Antibody variants against a DUF2093 domain-containing protein

The target is a DUF2093 domain-containing protein from Asticcacaulis: MHTPSPLPGQAVLHYGDGDYTIMRPGKFVLCAVSGRQVPLEALKYWNPRTQEAYAGPEEATQAWKNLKR

The starting antibody Fv, numbered sequentially along each chain, is: VH: QVQLQQSGPRLVRPSQTLSLTCAISGDSDDFDLFAWSWIRQSPSRGLEWLGRTYYYYGWRNDYAVSVKSRITVNPDTSRNQFTLQLNSVTPEDTALYYCARGGRVLSVGDFALQYWGQGTLVTVSS VL: QSALTQPASVSGSPGQSITISCTGTSSVVRYLNYLSWYQQHPDKAPKVLLYEASRRPSGVSSRFSGSKSGNTASLTISGLQAEDQADYHCSSRLNSKRLVFGGGTKLTVL

Here is the predicted structure of the unmutated complex.
């Protein structure tokens, strides 16, 4: 089983409750909902259980609603 | 706009349970998108966050260590409200109690308590 | 000892700028990017002024600004006005799931 290789400049993070650790350095992650690049300094929304990051509150809300179904 | 309205008794005897209710009105955002907190304030201790309830793969609670053994915070989504129960109270639990809306679930950078109830002064005495 | 320490009081004159500090212990320093500031007038509930150390909610005057450096967050009030006389509280995460407040600062406008 293979995961896609990170894009150039894409970080790989491990998301915890209230913080994250950097597994591979980079400038951004991808929003799991929109596919947009999210600079690490702007990253405020993620789900530790799914290890997904989100671009903003709308994307986080959509992902969360989908998970509750 | 979102309003939080508190209710509950203002005098409680030592060893009894303090119970307060916070009812939410206004904006149509889903109740389970946010964390819901209780805070108290006294001259000797200032503001103290007590605990919260929030939905994340089921309803969950986080409680301050100082009250963890005595506190319960419960949501009531059908009535758009949440409650505080604090067991085995003593005069040291006398304080002004507030409810507040905390951060959006899945947000770790926004723990701001943006909306607050009006406050309920609860006196614990014989 | 509190995890967040504020001065008990500060004062200033109308038109001046003042700064209120909030200093965290080692246990809270990593969470200062998530620190909030609240204003509380007598007999009123606290009102959020800043979150994420420096972000202002809509409706809050740009006279209120925040910063952090090392283990200290700062609230700056520029163009001080009589109605700024109030208590100011900082709040931060103690860990991933708990909040803590500083002891509060009484601002007097002379």
């Amino acid at each position: 089983m293979h995961t896609p290789s990170p894009l150039p400049g894409q970080a790989v993070l491990h998301y915890g409750d209230g913080d994250y650790t950097i597994m591979r350095p980079g400038k951004f992650v991808l929003c799991a909902v929109s596919g947009r690049q999210v600079p690490l300094e702007a990253l405020k929304y993620w789900n530790p259980r799914t290890q997904e990051a989100y671009a903003g509150p709308e994307e986080a809300t959509q992902a969360w609603k989908n998970l509750k179904r | 706009q979102v309003q939080l309205q508190q209710s509950g008794p203002r005098l409680v005897r030592p060893s009894q349970t303090l119970s307060l209710t916070c009812a939410i009105s206004g904006d149509s955002d889903d109740f389970d998108l946010f964390a819901w907190s209780w805070i108290r304030q006294s001259p000797s201790r200032g503001l103290e966050w007590l605990g919260r309830t929030y939905y994340y793969y089921g309803w969950r609670n986080d409680y301050a260590v100082s009250v963890k053994s005595r506190i319960t915070v419960n949501p009531d989504t059908s009535r758009n409200q949440f409650t505080l129960q604090l067991n085995s109270v003593t005069p040291e639990d006398t304080a002004l109690y507030y409810c507040a809306r905390g951060g959006r679930v899945l947000s770790v950078g926004d723990f701001a308590l943006q909306y607050w109830g009006q406050g309920t002064l609860v006196t614990v005495s014989s | 000892q509190s995890a967040l320490t504020q001065p008990a009081s500060v004062s200033g004159s109308p038109g001046q700028s003042i700064t209120i500090s909030c200093t965290g212990t080692s246990s809270v320093v990593r969470y200062l990017n998530y620190l909030s500031w609240y204003q509380q007038h007598p007999d009123k509930a606290p009102k959020v002024l800043l979150y994420e150390a420096s972000r202002r909610p809509s409706g809050v005057s740009s006279r209120f600004s925040g910063s952090k450096s090392g283990n200290t967050a700062s609230l700056t009030i520029s163009g001080l006005q009589a109605e700024d006389q109030a208590d100011y509280h900082c709040s931060s995460r103690l860990n991933s799931k708990r909040l803590v407040f500083g002891g509060g600062t009484k601002l007097t406008v002379l």

All structures and effects on binding are computed, not measured.

In the first round, heavy Arg104Tyr in CDR-H3 is computed to be unfavorable. The arginine lies against a target helix, touching Pro57 and hydrogen bonding to Thr61. The tyrosine variant yields no reliable model of the complex, so its contacts cannot explain the result. The starting design remains the template, the best design so far, on which the next replacement is made.

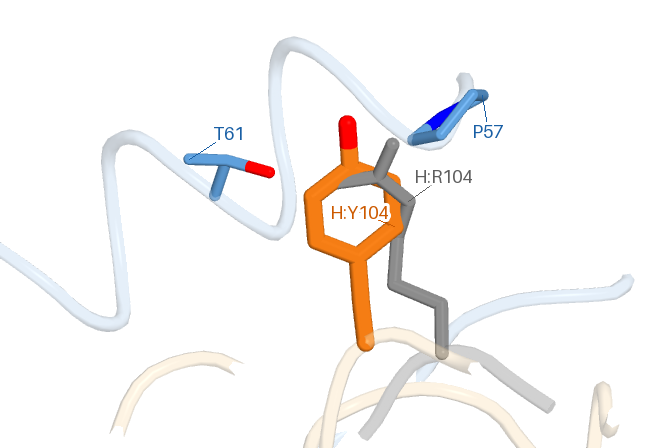
Heavy Arg104Tyr beside target Pro57 and Thr61, with the old side chain gray, the new one orange and target residues blue. Dashes in these pictures mark polar contacts in a single prediction; the discussion ignores those that don't recur across predictions.

With heavy Arg104His, the antibody is predicted to bind far more tightly. Histidine keeps the hydrogen bond to target Thr61 and exchanges the contact with Pro57 for packing against Tyr45 and Ala60. Its compact ring probably suits the site by offering both a flat face and a hydrogen-bonding nitrogen, with less flexibility than arginine. This variant becomes the template.

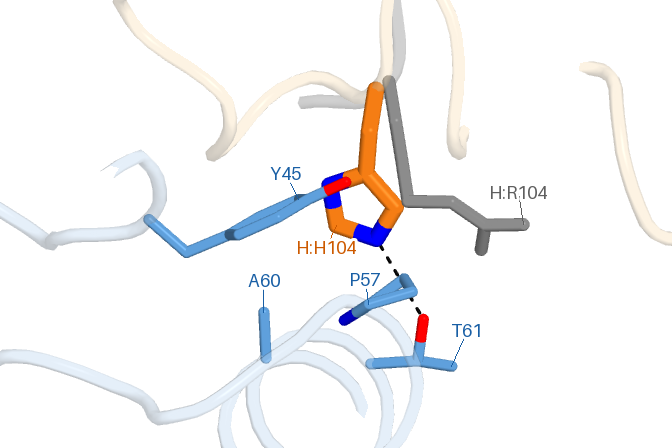
Heavy Arg104His with target Tyr45, Pro57, Ala60 and Thr61.

At the same position, heavy His104Phe is predicted to be severely damaging. Phenylalanine still meets target Tyr45 and Ala60 and also lies against Thr61 and Trp64, but it cannot hydrogen bond to the threonine. Elsewhere, heavy Leu33 leaves target Thr61, and heavy Tyr57 loses its hydrogen bond to target Asn47. Extra nonpolar contact seems a poor exchange for these interactions, and histidine stays.

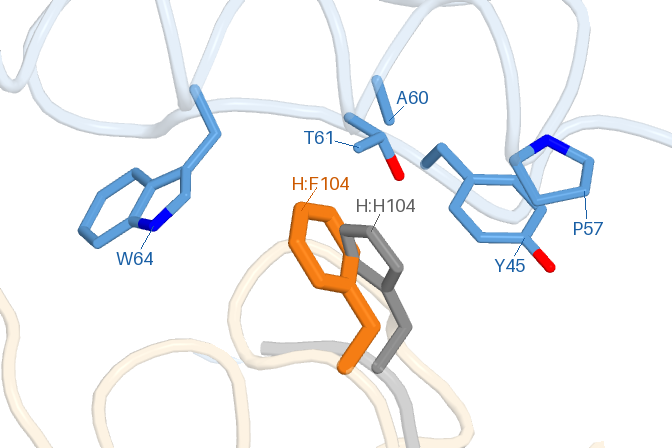
Heavy His104Phe with target Tyr45, Ala60, Thr61 and Trp64.

Farther along CDR-H3, heavy Leu106Tyr is computed to be unfavorable. Leucine sits among target Asn47, Ala60 and Trp64 while its backbone hydrogen bonds to that of Trp46. Tyrosine preserves all this, adds packing with Trp46, Tyr54 and Ala63, and hydrogen bonds to Asn47. However, heavy Tyr55 and Tyr56 lose contact with target Trp64, suggesting that the larger ring fits at its neighbors' expense. The template keeps leucine.

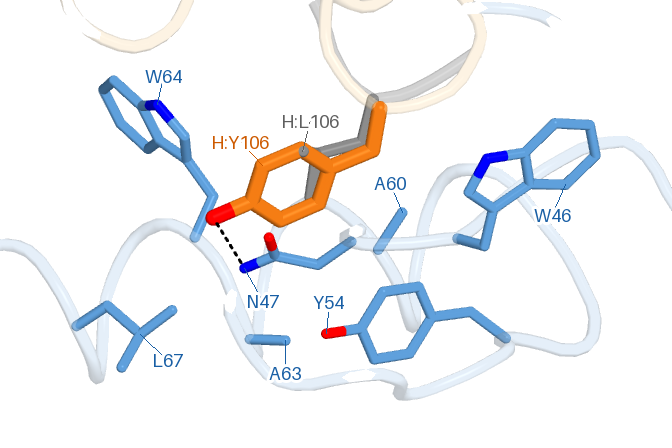
Heavy Leu106Tyr among target Trp46, Asn47, Tyr54, Ala60, Ala63 and Trp64.

The heavy His104Met variant is predicted to bind more weakly than the template. Methionine lies along target Pro57, Ala60 and Thr61, but lacks histidine's contact with Tyr45 and its hydrogen bond to Thr61. Since arginine offers the hydrogen bond and phenylalanine the Tyr45 contact, histidine's advantage may lie in supplying both at once. It is retained.

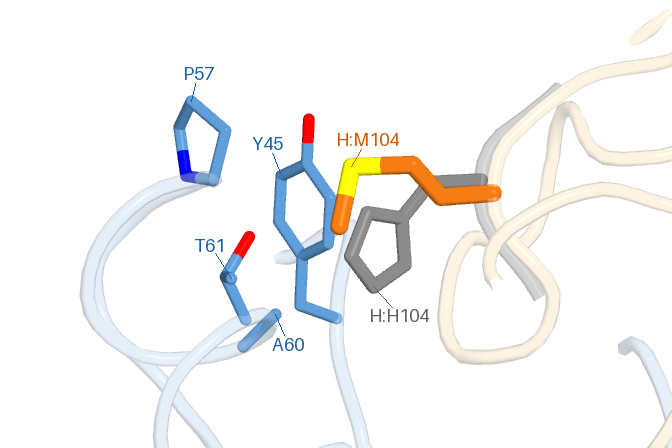
Heavy His104Met with target Tyr45, Pro57, Ala60 and Thr61.

The next round combines heavy Asp32Lys and Leu33Ile in CDR-H1 with heavy Tyr55Met and Tyr56Asn in CDR-H2, and is computed to be strongly unfavorable. Reversing the charge at position 32 removes a salt bridge to target Lys68. Isoleucine meets target Trp64 where leucine met Thr61, and methionine maintains the contact of position 55 with Trp64. The short asparagine finds no stable partner, whereas heavy Tyr56 rested on target Trp64 and hydrogen bonded to Asn47 and the Arg49 backbone. The polar losses are plausible causes, though no replacement is isolated, and none is kept.

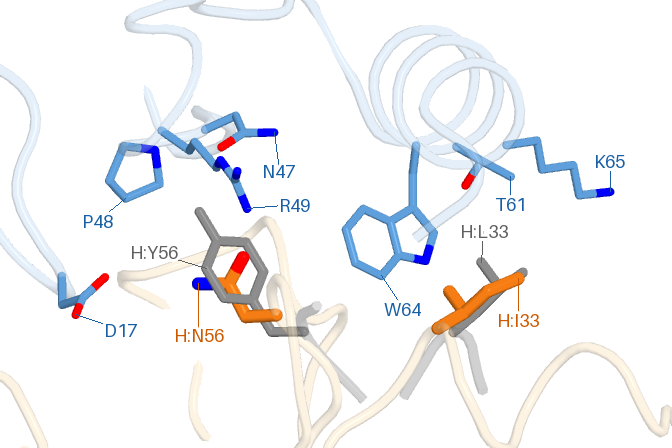
Heavy Tyr56Asn and Leu33Ile with target Asn47, Arg49, Thr61 and Trp64.

Together, heavy Ala35Lys in CDR-H1 and heavy Gln114Met in CDR-H3 are predicted to be advantageous. Neither position has a lasting contact with the target before or after, but heavy Val108 now reaches target Asp17 and Pro48. An indirect effect on the shape of CDR-H3 is possible, although the contacts establish neither the mechanism nor which replacement matters. Both enter the template.

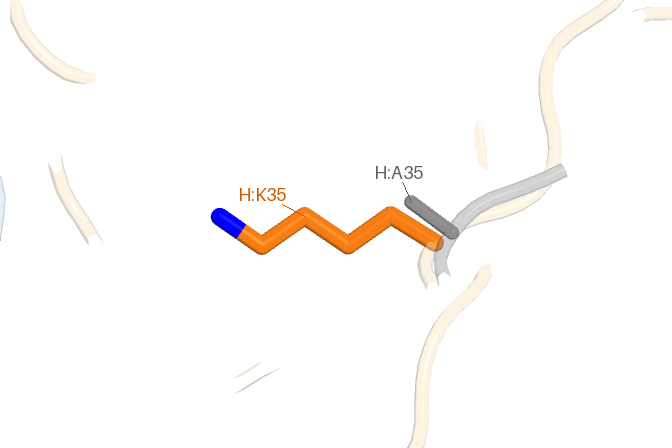
Heavy Ala35Lys, with no target residue near enough to draw.

Light Arg98Ser, in CDR-L3, is predicted to be tolerated, with little change in binding. Neither side chain engages the target, which may be why the positive charge is dispensable. The template is unchanged.

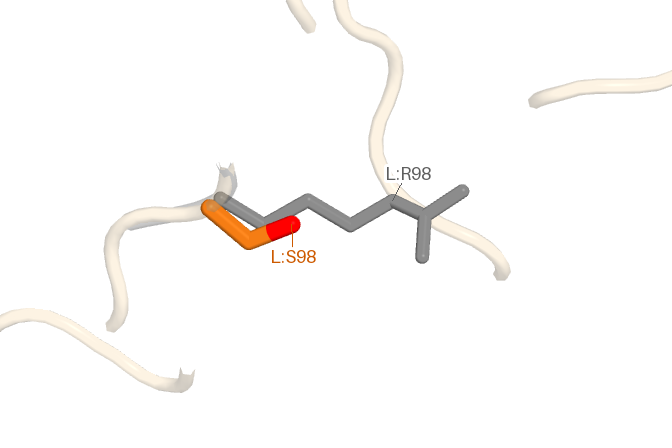
Light Arg98Ser, with no target residue close enough to show.

Pairing heavy Tyr55Asp with light Ser96Leu in CDR-L3 is computed to be about neutral. The tyrosine's packing against target Trp64 and Lys68 gives way to a salt bridge between aspartate and Lys68. Leucine settles against target Gly18, where serine only grazed Asp17 and Gly18. Each replacement may be harmless, or their effects may cancel. Neither is carried forward.

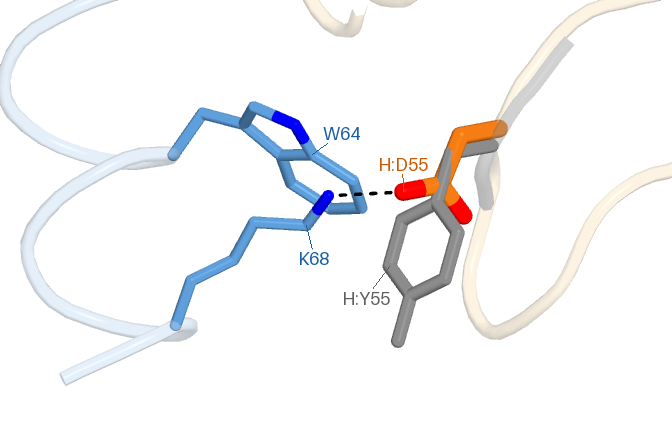
Heavy Tyr55Asp with target Trp64 and Lys68.

In CDR-H3, heavy Ala112Val is predicted to be tolerated, without clear gain or loss. Like alanine, the branched valine makes no persistent contact with the target. The template stays as it is.

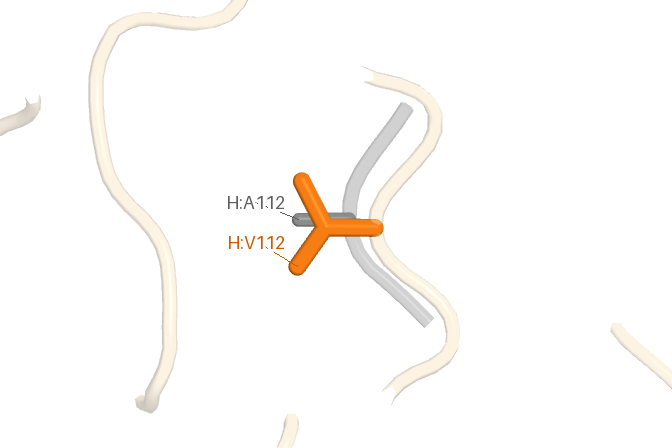
Heavy Ala112Val, with no target residue within drawing range.

A variant carrying heavy Tyr55Leu and Tyr57Lys with light Tyr51Phe and Glu52Asp is predicted to bind much more weakly. In CDR-H2, leucine loses target Lys68 and only brushes Trp64. Lysine gives up the hydrogen bond of heavy Tyr57 to target Asn47 and its packing on Trp64, and brings a positive charge alongside Arg49.

The light-chain replacements look milder: framework position 51 still grazes target Lys44, and Asp52 in CDR-L2 preserves the salt bridge to it. New salt bridges, from heavy Arg60 to target Asp17 and heavy Asp110 to target Lys44, do not rescue the variant. Loss of the CDR-H2 rings is a likely explanation, but cannot be separated from the rest. The set is dropped.

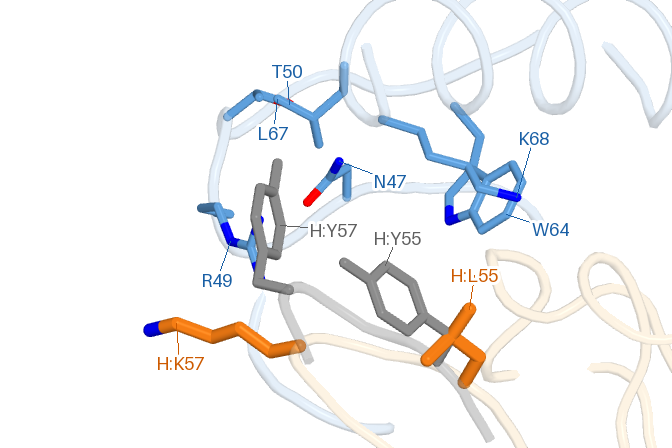
Heavy Tyr57Lys and Tyr55Leu with target Asn47, Arg49, Trp64 and Lys68.

Heavy Tyr57Pro combined with heavy Leu106Met is predicted to be very damaging. Methionine reproduces leucine's contacts except that with target Tyr54. Proline loses the tyrosine's hold on target Asn47 and Trp64 and scarcely reaches Arg49, while neighboring heavy Tyr56 loses its hydrogen bond to the target Arg49 backbone. Proline's constrained backbone may distort CDR-H2, though methionine could also contribute. Neither is adopted.

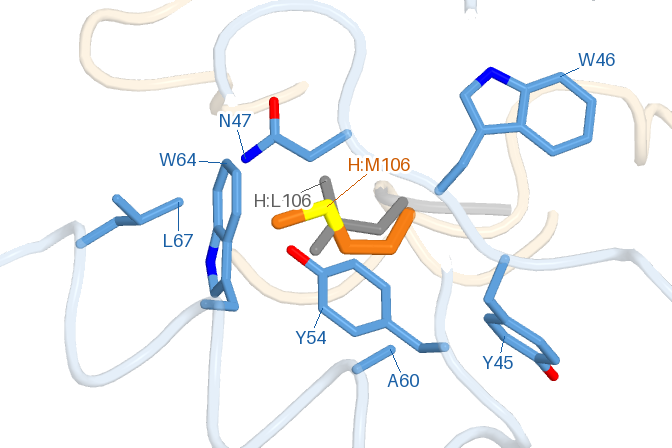
Heavy Leu106Met among target Trp46, Asn47, Tyr54, Ala60 and Trp64.

In CDR-L2, light Ala53Leu is computed to be essentially neutral. The larger side chain, like the alanine before it, finds no steady partner on the target, and the template is left alone.

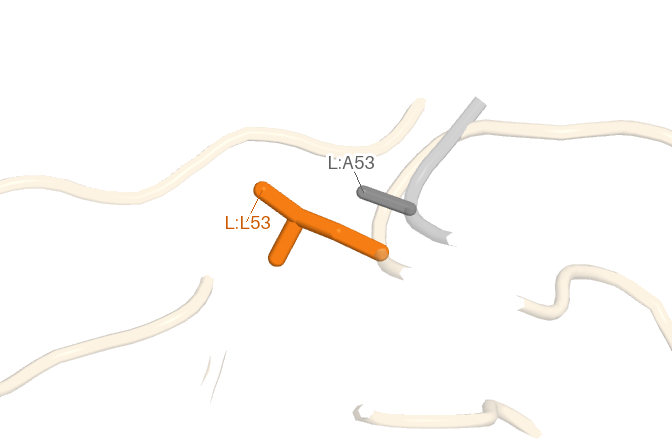
Light Ala53Leu, with no target residue near enough to appear.

When heavy Gly109Ser and Ala112Val are joined by light Tyr34Asn and Ala53Leu, the antibody is predicted to bind more tightly. Heavy Gly109 in CDR-H3 had brushed target Gly18 and Trp46, and light Tyr34 in CDR-L1 had brushed target Asp19. None of the new residues holds a contact with the target. Heavy Val108, however, shifts from target Asp17 and Pro48 to Lys44, packing against it and forming a hydrogen bond between the backbones, while light Arg93 loses its hydrogen bond to the target Gly18 backbone.

The benefit may come from a better seating of CDR-H3. Heavy Ala112Val and light Ala53Leu were each neutral alone, which points to the other replacements or to the combination. All four pass into the template.

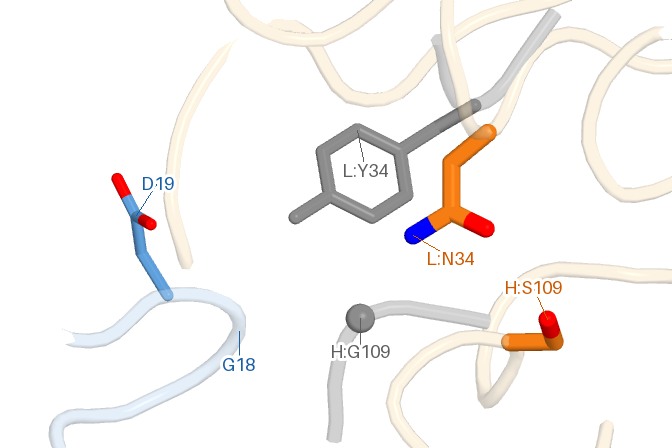
Light Tyr34Asn and heavy Gly109Ser with target Gly18 and Asp19.

A round combining heavy Tyr56Arg, His104Thr and Val105Leu with light Ser96Gly is computed to be highly unfavorable. In the template, heavy Tyr56 and His104 supply hydrogen bonds to target Asn47, Arg49 and Thr61, heavy Val105 touches target Trp64, and light Ser96 touches target Asp17. The variant cannot be placed on the target with confidence, so its contacts are unknown. Removing the tyrosine and histidine is a reasonable suspect given earlier rounds. The template stands.

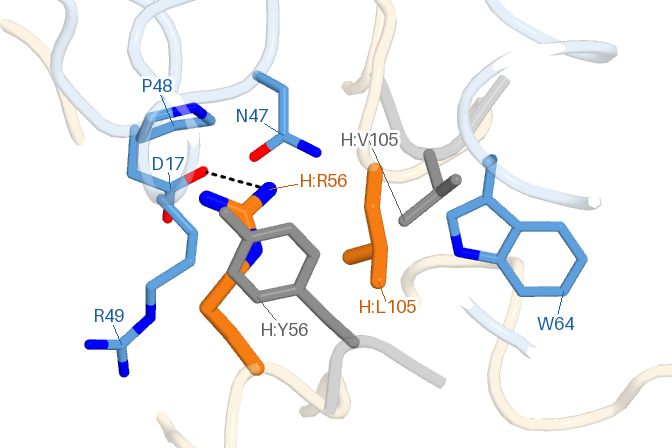
Heavy Tyr56Arg and Val105Leu with target Asp17, Asn47, Pro48, Arg49 and Trp64.

The best design carries heavy Ala35Lys, Arg104His, Gly109Ser, Ala112Val and Gln114Met with light Tyr34Asn and Ala53Leu, and is predicted to bind far more tightly than the start. Its sequence is: VH: QVQLQQSGPRLVRPSQTLSLTCAISGDSDDFDLFKWSWIRQSPSRGLEWLGRTYYYYGWRNDYAVSVKSRITVNPDTSRNQFTLQLNSVTPEDTALYYCARGGHVLSVSDFVLMYWGQGTLVTVSS VL: QSALTQPASVSGSPGQSITISCTGTSSVVRYLNNLSWYQQHPDKAPKVLLYELSRRPSGVSSRFSGSKSGNTASLTISGLQAEDQADYHCSSRLNSKRLVFGGGTKLTVL

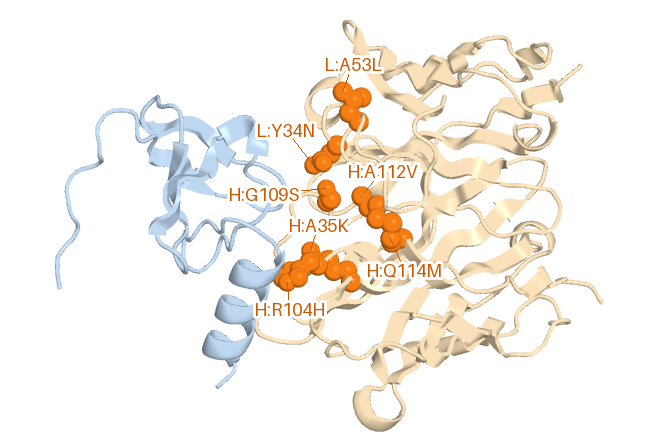
The final complex, with the target pale blue, the antibody pale orange and side chains that differ from the start as orange spheres.

Against this target, the predictions favor a CDR-H3 that spans the target loop around Trp46 and the helix bearing Ala60, Thr61 and Trp64. The clearest preference is for histidine at heavy 104, a small polar ring that both packs and hydrogen bonds. Leucine is preferred to tyrosine at heavy 106. In the confidently modelled final complex, heavy Leu106 and Val108 pair with the target backbone at Trp46 and Lys44, and heavy Leu33 and Val105 offer aliphatic surface to target Trp64.

The predictions also favor tyrosines at heavy 56 and 57, which hydrogen bond to target Asn47 and lie against Trp64, although these were replaced only in combinations. Heavy 55 appears more permissive. Complementary charges surround this core: heavy Asp32 meets target Lys68, and light Glu52, Lys97 and Arg30 meet target Lys44, Asp17 and Asp19, respectively, though none is tested alone.

The replacements to avoid, by these predictions, are those that trade a hydrogen bond for nonpolar bulk, crowd heavy 106, or strip the rings from heavy 56 and 57. A side chain that touches more of the target need not improve computed binding, while positions with little or no contact are worth varying, probably because they influence how the contacting loops sit.